The target is a bacterial anti-sigma factor antagonist: MGISCKRNDEKKTATIQVEGQFDFSLHQAFRDAYRDLTLPGTHVRLDLSKTSYMDSSALGMILLLKEHTDKLGGKITLVSPSEAVNKILTIANFHKLLPVEN

The starting binder is a nanobody, numbered sequentially along its chain: EVQLVESGGGLVQAGGSLRLSCAASGFTVSNYLVGWYRQAPGKQRVVVASIFPGGFAKYPDSVKGRFTISRDNAKNTVYLQMNSLKPEDTAVYYCAKTDNRTVAVDHWGQGTQVTVSS

A model of the two together, with the target as the first chain:
Amino acid sequence: MGISCKRNDEKKTATIQVEGQFDFSLHQAFRDAYRDLTLPGTHVRLDLSKTSYMDSSALGMILLLKEHTDKLGGKITLVSPSEAVNKILTIANFHKLLPVEN
Amino acid sequence: EVQLVESGGGLVQAGGSLRLSCAASGFTVSNYLVGWYRQAPGKQRVVVASIFPGGFAKYPDSVKGRFTISRDNAKNTVYLQMNSLKPEDTAVYYCAKTDNRTVAVDHWGQGTQVTVSS
Repeated sequence: MGISCKRNDEKKTATIQVEGQFDFSLHQAFRDAYRDLTLPGTHVRLDLSKTSYMDSSALGMILLLKEHTDKLGGKITLVSPSEAVNKILTIANFHKLLPVEN
Repeated sequence: EVQLVESGGGLVQAGGSLRLSCAASGFTVSNYLVGWYRQAPGKQRVVVASIFPGGFAKYPDSVKGRFTISRDNAKNTVYLQMNSLKPEDTAVYYCAKTDNRTVAVDHWGQGTQVTVSS
């Protein structure tokens, strides 16, 4: 359970992986994972492949990450959401805001 | 018991402004996804503003730049500031609480009428 982040500054990418339940208990760790991403044009990949569940707090945290990435002139992609997580993204109409890659 | 009580609706001329208030009880507004919805006569109820537990606000294109959702956590109240109002904004406006787990509305207010004259 938790948050990890892998950066590749040469490719201008960062992958943030969320394992387990994505809710407000992770807000500090999630913010810490991207706070230091300052390289313009960075492509952030939010890896949801090990995310078993997420709630409305997690949706808000994803939007804050998107705002951070947009300020850098970069982009964000949601990667490999489970069926359960994808249902939440669909209810929230996030597919229009954020590319989702399976 | 969860309650949502809207106020601030009324009649306003096109181009004018109104501020709606949603006084909430039975839950803490900052812990939930809270939204403003509207329903025009003969139409489906649609979202016009959302504020997420982290404070991020989301708007459909039809109102973006004109409407602002905010909250006052000390008063447990959510607001909708509506500027540059148009006749097509005429509707009953509802405050809604979303269940965190299902991300579906689980409580509605009674609504407040907003009428924008040309």

All structures and binding outcomes here are computed predictions, not measurements.

## Lys58 and Asn100

The binder's Lys58 hydrogen-bonds to the target's Ala92 backbone and touches its Leu97. Binder Asn100 hydrogen-bonds to target Ser56, both backbone to backbone and through a side chain. How do threonine in place of Lys58 and tyrosine in place of Asn100 alter recognition?

Predicted recognition worsens greatly, and no reliable pose emerges. Disrupted hydrogen bonding at either site could be responsible. The starting sequence remains the working design.

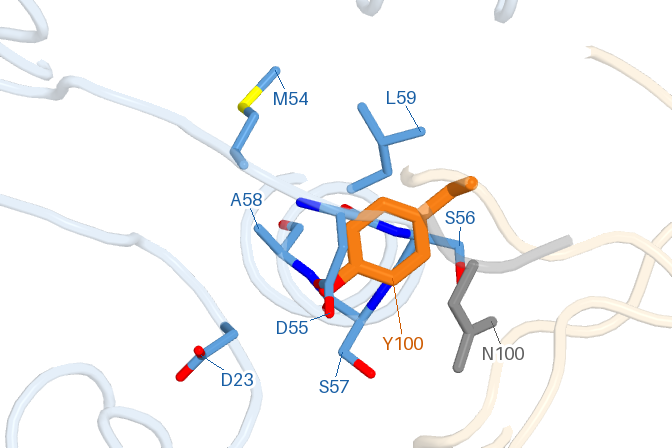
Tyrosine (orange) in place of Asn100 (gray), laid onto the earlier pose near target Asp55, Ser56 and Ser57 (blue). Only one of the repeated predictions is pictured each time, with dashes for its possible hydrogen bonds; some don't hold up in repeat predictions, and the text doesn't count them.

## Pro53 and Phe56

Binder Pro53 rests on target Ser56 and Ser57, and binder Phe56 on target Leu63, Leu64 and Glu67. Should a variant with isoleucine in place of Pro53 and tyrosine in place of Phe56 bind worse?

No, it is predicted to bind better, and both replacements enter the working design. Ile53 keeps only Ser57 and Tyr56 only Leu64. Binder Phe52 gains target Phe94, while binder Lys58 loses its hydrogen bond. Their loop, CDR2, may sit more comfortably, but neither replacement can be credited alone.

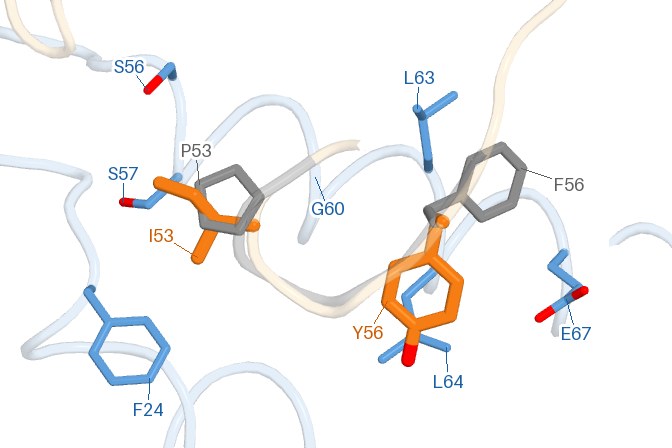
Isoleucine in place of Pro53 and tyrosine in place of Phe56, near target Ser57 and Leu64.

## Asn100 and Arg101

In the binder's CDR3, Asn100 bonds to target Ser56, while Arg101 only grazes target Tyr53, Met54 and Ile88. How would glutamate in place of Asn100 and lysine in place of Arg101 change the interaction?

They would greatly weaken the predicted interaction, leaving the binder's placement uncertain. Glutamate may be unwelcome beside the target's acidic Asp55.

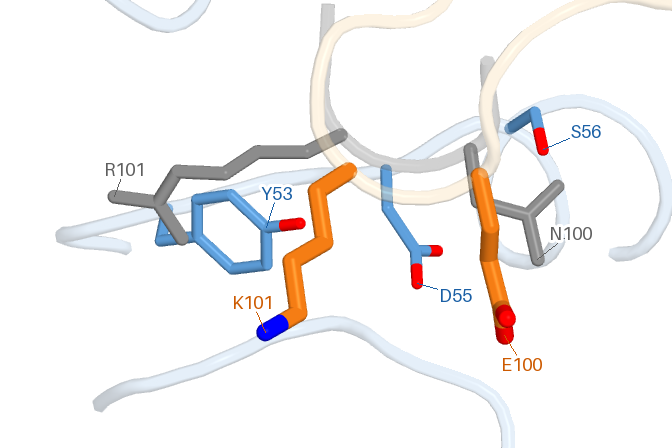
Glutamate in place of Asn100 and lysine in place of Arg101, overlaid on the earlier pose by target Tyr53, Asp55 and Ser56.

## Thr98 and Val103

Binder Thr98 makes no lasting contact, whereas binder Val103 nestles among target Ser56, Leu59, Ile88 and Ile91. Do glutamine in place of Thr98 and leucine in place of Val103 help or harm?

They harm modelled binding. Gln98 finds no steady partner either, and Leu103 trades target Ile88 for Ala92. Compact valine may fit this hydrophobic patch better.

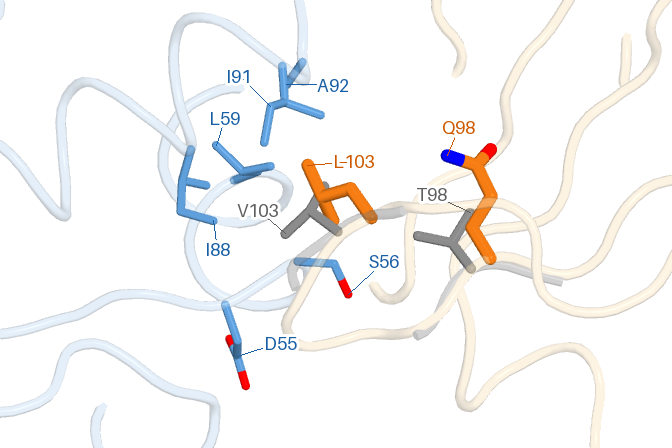
Glutamine in place of Thr98 and leucine in place of Val103, with target Leu59, Ile88, Ile91 and Ala92.

## Gly54 and Lys58

Binder Gly54 has no regular partner, and binder Lys58 lies against target Phe94 and Leu97. Do leucine in place of Gly54 and phenylalanine in place of Lys58 tend to improve or spoil binding?

The prediction suggests neither, so the working design stands. Leu54 reaches target Met61 and Leu64, while Phe58 keeps only Leu97. Elsewhere, binder Ile53 gains target Ser56 and binder Arg101 bonds to target Tyr53, but binder Phe52 loses target Gly60. Gains and losses may cancel.

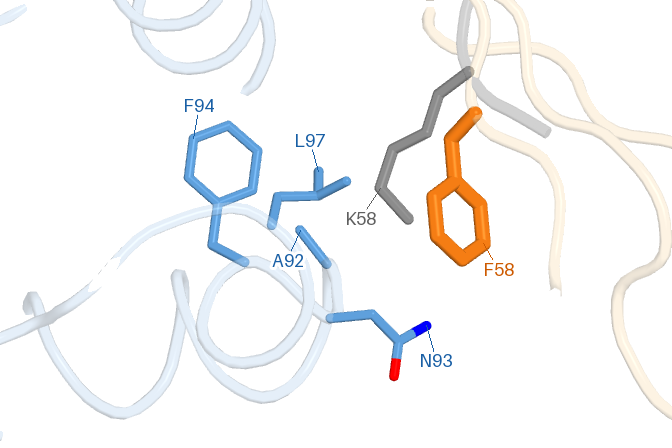
Phenylalanine in place of Lys58, near target Phe94 and Leu97.

## Asn100 and Arg101 again

Binder Asn100 holds target Ser56, and its neighbour Arg101 lightly touches target Tyr53, Met54 and Ile88. With glutamine in place of Asn100 and histidine in place of Arg101, is affinity gained or lost?

The variant loses predicted affinity. Gln100 keeps the backbone pairing and bonds to target Asp55, and His101 bonds to Tyr53. The other hydrogen bond to Ser56 disappears, however, and may be worth more than these additions.

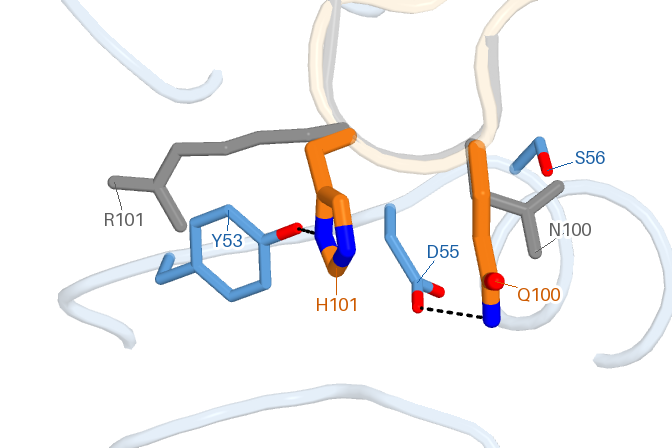
Glutamine in place of Asn100 and histidine in place of Arg101, beside target Tyr53, Asp55 and Ser56.

## Tyr56 and Ala104

Binder Tyr56 touches target Leu64, and binder Ala104 has no stable contact. How would methionine in place of Tyr56 and glutamate in place of Ala104 change the interaction?

They are predicted to strengthen it greatly, and both join the working design. Met56 spans target Leu63, Leu64 and Glu67, while Glu104 just brushes target Ile91. Binder Lys58 now bonds to the target backbone at Ala92 and Asn93, and binder Arg101 makes a backbone hydrogen bond with target Tyr53. Flexible methionine may follow the helix surface better than a rigid ring, though glutamate could contribute too.

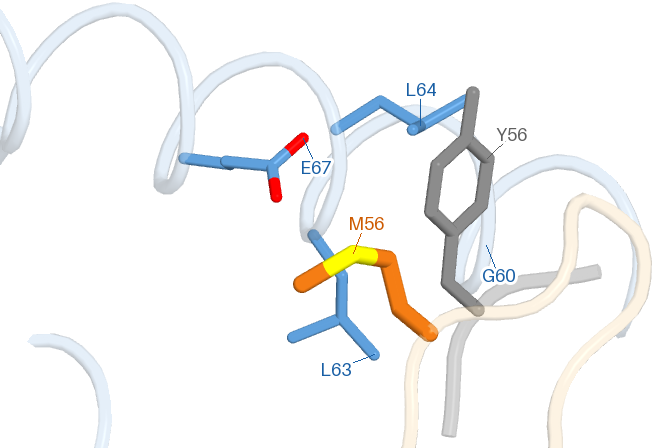
Methionine in place of Tyr56, against target Leu63, Leu64 and Glu67.

## Met56 and Thr102

Binder Met56 covers target Leu63, Leu64 and Glu67, while binder Thr102 skims target Ile88 and Ile91. Should phenylalanine in place of Met56 and asparagine in place of Thr102 make binding worse?

Yes, it is expected to be much worse, with no dependable pose. The starting design accommodated phenylalanine here, which casts suspicion on asparagine or on the combination.

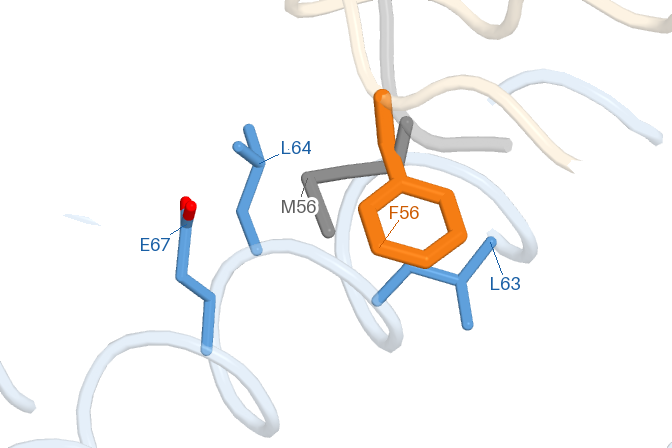
Phenylalanine in place of Met56, near target Leu63, Leu64 and Glu67.

## Back to Asn100 and Arg101

Binder Asn100 bonds to target Ser56, and binder Arg101 now lies against target Tyr53. Would arginine in place of Asn100 and tryptophan in place of Arg101 strengthen or weaken the interaction?

They would weaken the computed interaction sharply. Arg100 forms a salt bridge with target Asp55 and retains backbone bonding to Ser56, while Trp101 reaches target Gln21 and Asp55. Yet binder Val103 loses target Leu59. The bulkier pair may shift the loop, so an attractive new contact need not mean a better design.

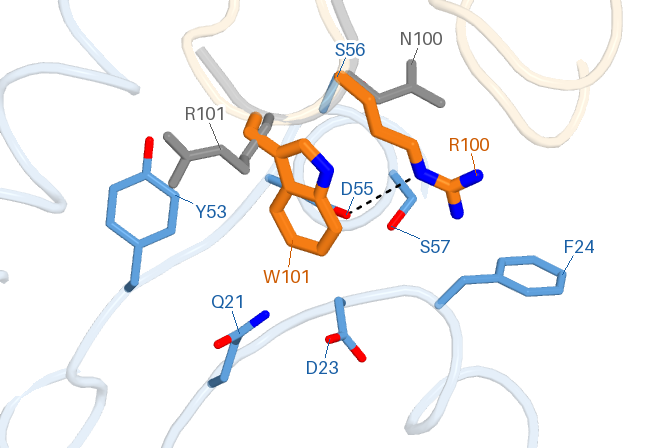
Arginine in place of Asn100 and tryptophan in place of Arg101, near target Gln21, Tyr53, Asp55 and Ser56.

## Met56 and Lys58

Binder Met56 meets target Leu63, Leu64 and Glu67, and binder Lys58 bonds to target Ala92 and Asn93. Do aspartate in place of Met56 and histidine in place of Lys58 help or harm?

They severely harm predicted binding, and the pose becomes unreliable. Aspartate probably puts charge against the leucines, and histidine may lack lysine's reach.

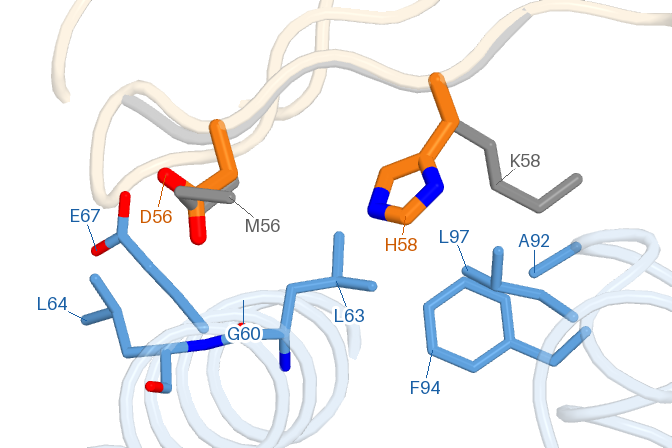
Aspartate in place of Met56 and histidine in place of Lys58, set on the earlier pose near target Leu63, Leu64 and Ala92.

## Met56 and Thr102 again

Binder Met56 lies along the target helix bearing Leu63 and Leu64, while binder Thr102 hardly reaches target Ile88 and Ile91. Do leucine in place of Met56 and tyrosine in place of Thr102 improve or spoil binding?

They spoil it badly in the prediction, which yields no convincing complex. Branched leucine may fit poorly, or tyrosine may crowd CDR3.

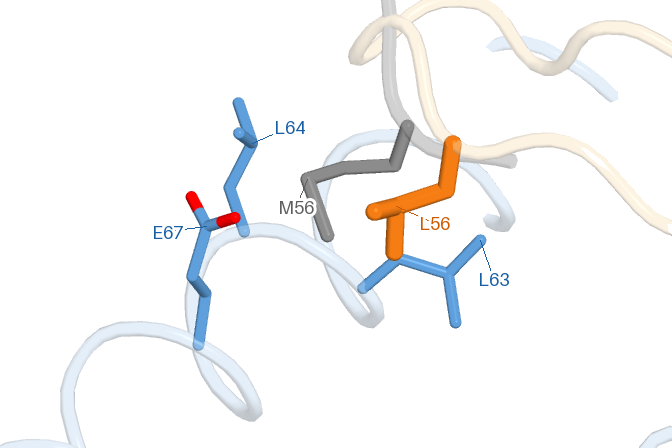
Leucine in place of Met56, beside target Leu63, Leu64 and Glu67.

## Lys58 and Asn100 again

The binder's Lys58 bonds to target Ala92 and Asn93, and its Asn100 to target Ser56. Does a variant with leucine in place of Lys58 and proline in place of Asn100 gain or lose affinity?

It loses a great deal of predicted affinity and cannot be placed reliably. Leucine's side chain cannot hydrogen-bond, and proline restricts the backbone and lacks an amide hydrogen, so both sites may suffer.

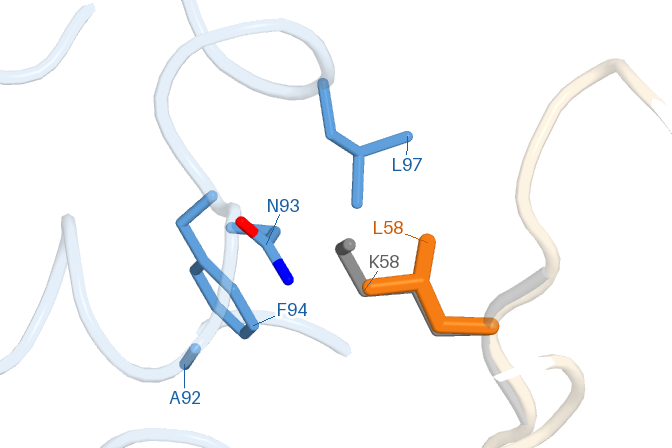
Leucine in place of Lys58, laid onto the earlier pose near target Ala92, Asn93, Phe94 and Leu97.

## Phe52 and Ile53

Binder Phe52 sits among target Leu59, Gly60, Leu63 and Phe94, with binder Ile53 against target Ser57. How do leucine in place of Phe52 and leucine in place of Ile53 alter recognition?

Modelled recognition becomes far worse, with no trustworthy pose. Both positions remain hydrophobic, so shape probably matters, and leucine may not fill the space the ring occupies.

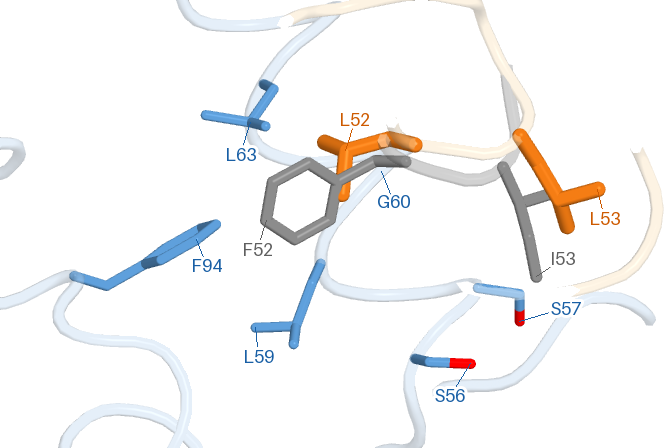
Leucines in place of Phe52 and Ile53, overlaid on the earlier pose near target Ser57, Leu59, Leu63 and Phe94.

## Phe52 and Arg101

Binder Phe52 covers the patch around target Gly60, and binder Arg101 leans on target Tyr53. Should aspartate in place of Phe52 and methionine in place of Arg101 give poorer binding?

Yes, predicted binding is far poorer, and the arrangement is uncertain. Burying a charge in a hydrophobic patch is a likely cost, though methionine's share is unknown.

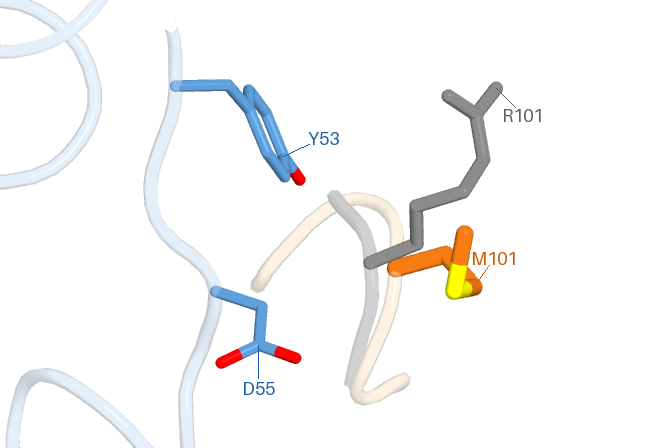
Methionine in place of Arg101, set on the earlier pose beside target Tyr53 and Asp55.

## Phe52 and Gly54

While binder Phe52 fills that same patch, binder Gly54 scarcely meets target Leu64. What would proline in place of Phe52 and arginine in place of Gly54 do to the interaction?

They are expected to weaken it greatly, and no clear pose results. The ring is gone, and adding proline while removing glycine may also distort CDR2.

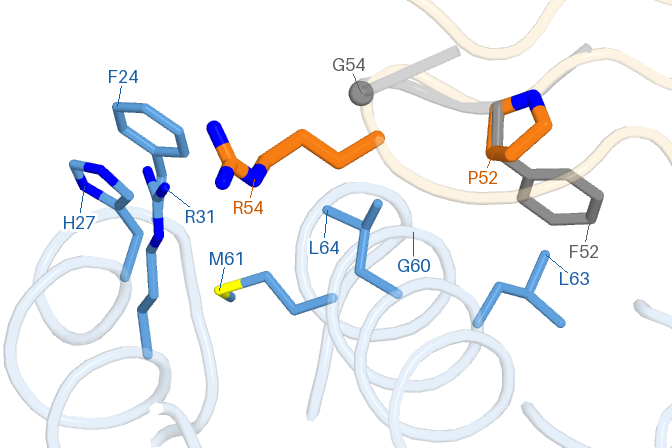
Proline in place of Phe52 and arginine in place of Gly54, laid onto the earlier pose near target Gly60, Leu63 and Leu64.

## Ile53 and Gly54

Binder Ile53 touches target Ser57, and binder Gly54 lies at the edge of target Leu64. Do leucine in place of Ile53 and isoleucine in place of Gly54 help or harm?

They harm computed binding. Leu53 keeps Ser57, and Ile54 settles against target Gly60 and Leu64, so the contacts do not explain the decline.

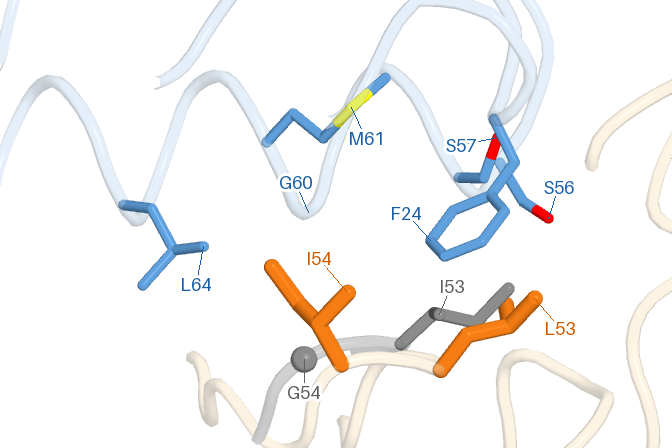
Leucine in place of Ile53 and isoleucine in place of Gly54, near target Ser57, Gly60 and Leu64.

## Asn100 and Glu104

Binder Asn100 pairs with target Ser56, and binder Glu104 grazes target Ile91. Do histidine in place of Asn100 and phenylalanine in place of Glu104 tend to improve or spoil binding?

They are predicted to spoil it severely, leaving the pose in doubt. Histidine may miss asparagine's bonding geometry, and losing glutamate could matter as well.

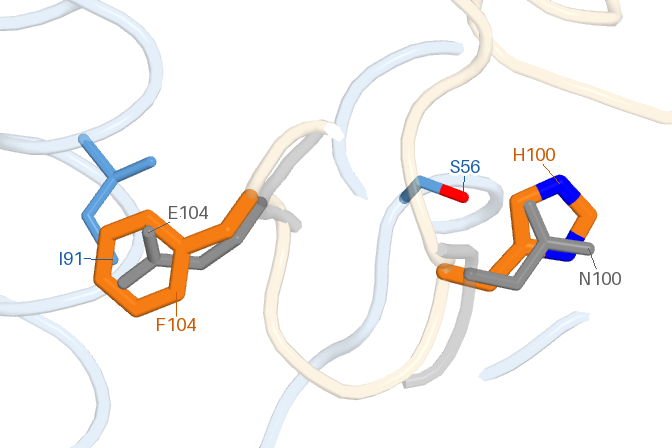
Histidine in place of Asn100 and phenylalanine in place of Glu104, overlaid on the earlier pose with target Ser56 and Ile91.

## Thr102 and Val103

Binder Thr102 brushes target Ile88 and Ile91, while binder Val103 presses against both and against target Asp55, Ser56 and Leu59. With phenylalanine in place of Thr102 and glutamine in place of Val103, does affinity rise or fall?

Predicted affinity falls steeply, without a credible pose. Polar glutamine probably suits this largely hydrophobic surface poorly, and phenylalanine may add crowding.

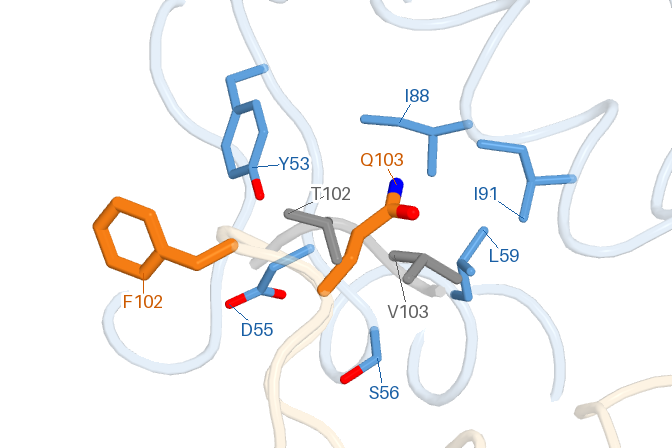
Phenylalanine in place of Thr102 and glutamine in place of Val103, near target Leu59, Ile88 and Ile91.

## Lys58 and Arg101

Binder Lys58 engages target Ala92, Asn93, Phe94 and Leu97, and binder Arg101 rests on target Tyr53. How do glutamine in place of Lys58 and glycine in place of Arg101 alter recognition?

Predicted recognition worsens greatly. Gln58 touches target Leu63 and Leu97 but lacks lysine's hydrogen bonds. Gly101 keeps only the backbone bond to Tyr53, and binder Val103 loses target Leu59. Both loops appear to lose support.

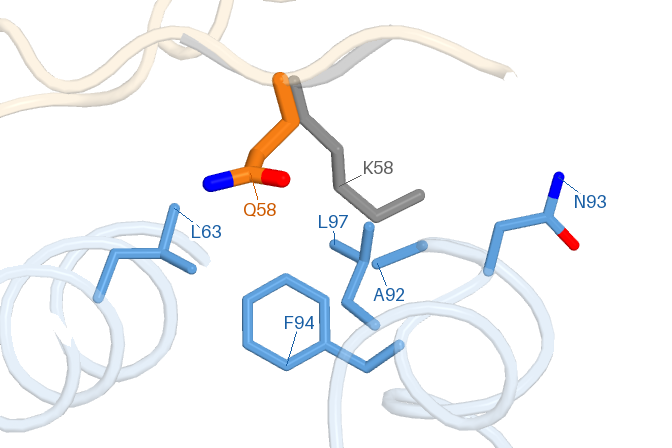
Glutamine in place of Lys58, near target Leu63, Ala92, Asn93 and Leu97.

## What the target asks of a binder

The best design overall is the final working design: EVQLVESGGGLVQAGGSLRLSCAASGFTVSNYLVGWYRQAPGKQRVVVASIFIGGMAKYPDSVKGRFTISRDNAKNTVYLQMNSLKPEDTAVYYCAKTDNRTVEVDHWGQGTQVTVSS

It carries isoleucine in place of Pro53, methionine in place of Phe56 and glutamate in place of Ala104, and is predicted to bind far better than the start.

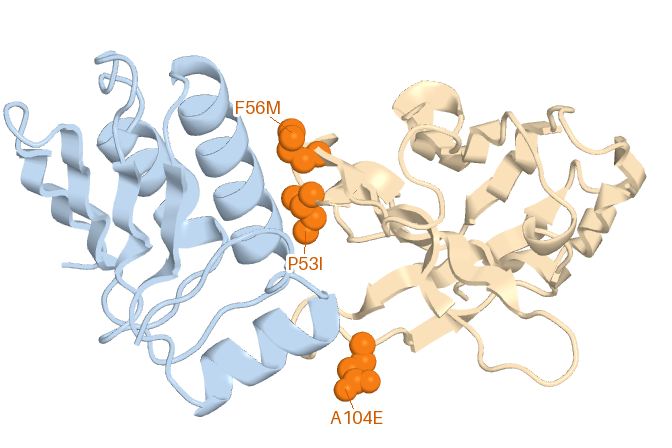
The final complex, with the target pale blue, the binder pale orange and the changed side chains as orange spheres.

The predictions favor closely fitted hydrophobic side chains on the target's helices. The binder supplies aromatic Phe52 over target Leu59, Gly60 and Leu63, flexible Met56 along target Leu63 and Leu64, and compact Val103 against target Leu59, Ile88 and Ile91. Binder Leu33 and Ile53 cover target Ser56 and Ser57, respectively.

Around these, they favor specific hydrogen bonds: the binder's short, polar Asn100 with target Ser56, its long Lys58 with the target backbone at Ala92 and Asn93, and its Arg101 with target Tyr53, against which the arginine also rests.

Because the replacements come in pairs, individual preferences remain inferences. Still, every variant that changes binder Phe52, Asn100, Arg101, Thr102 or Val103 fares worse. The predictions argue against charged or polar groups on the hydrophobic patches, and against extra bulk that wins new contacts at the cost of established ones.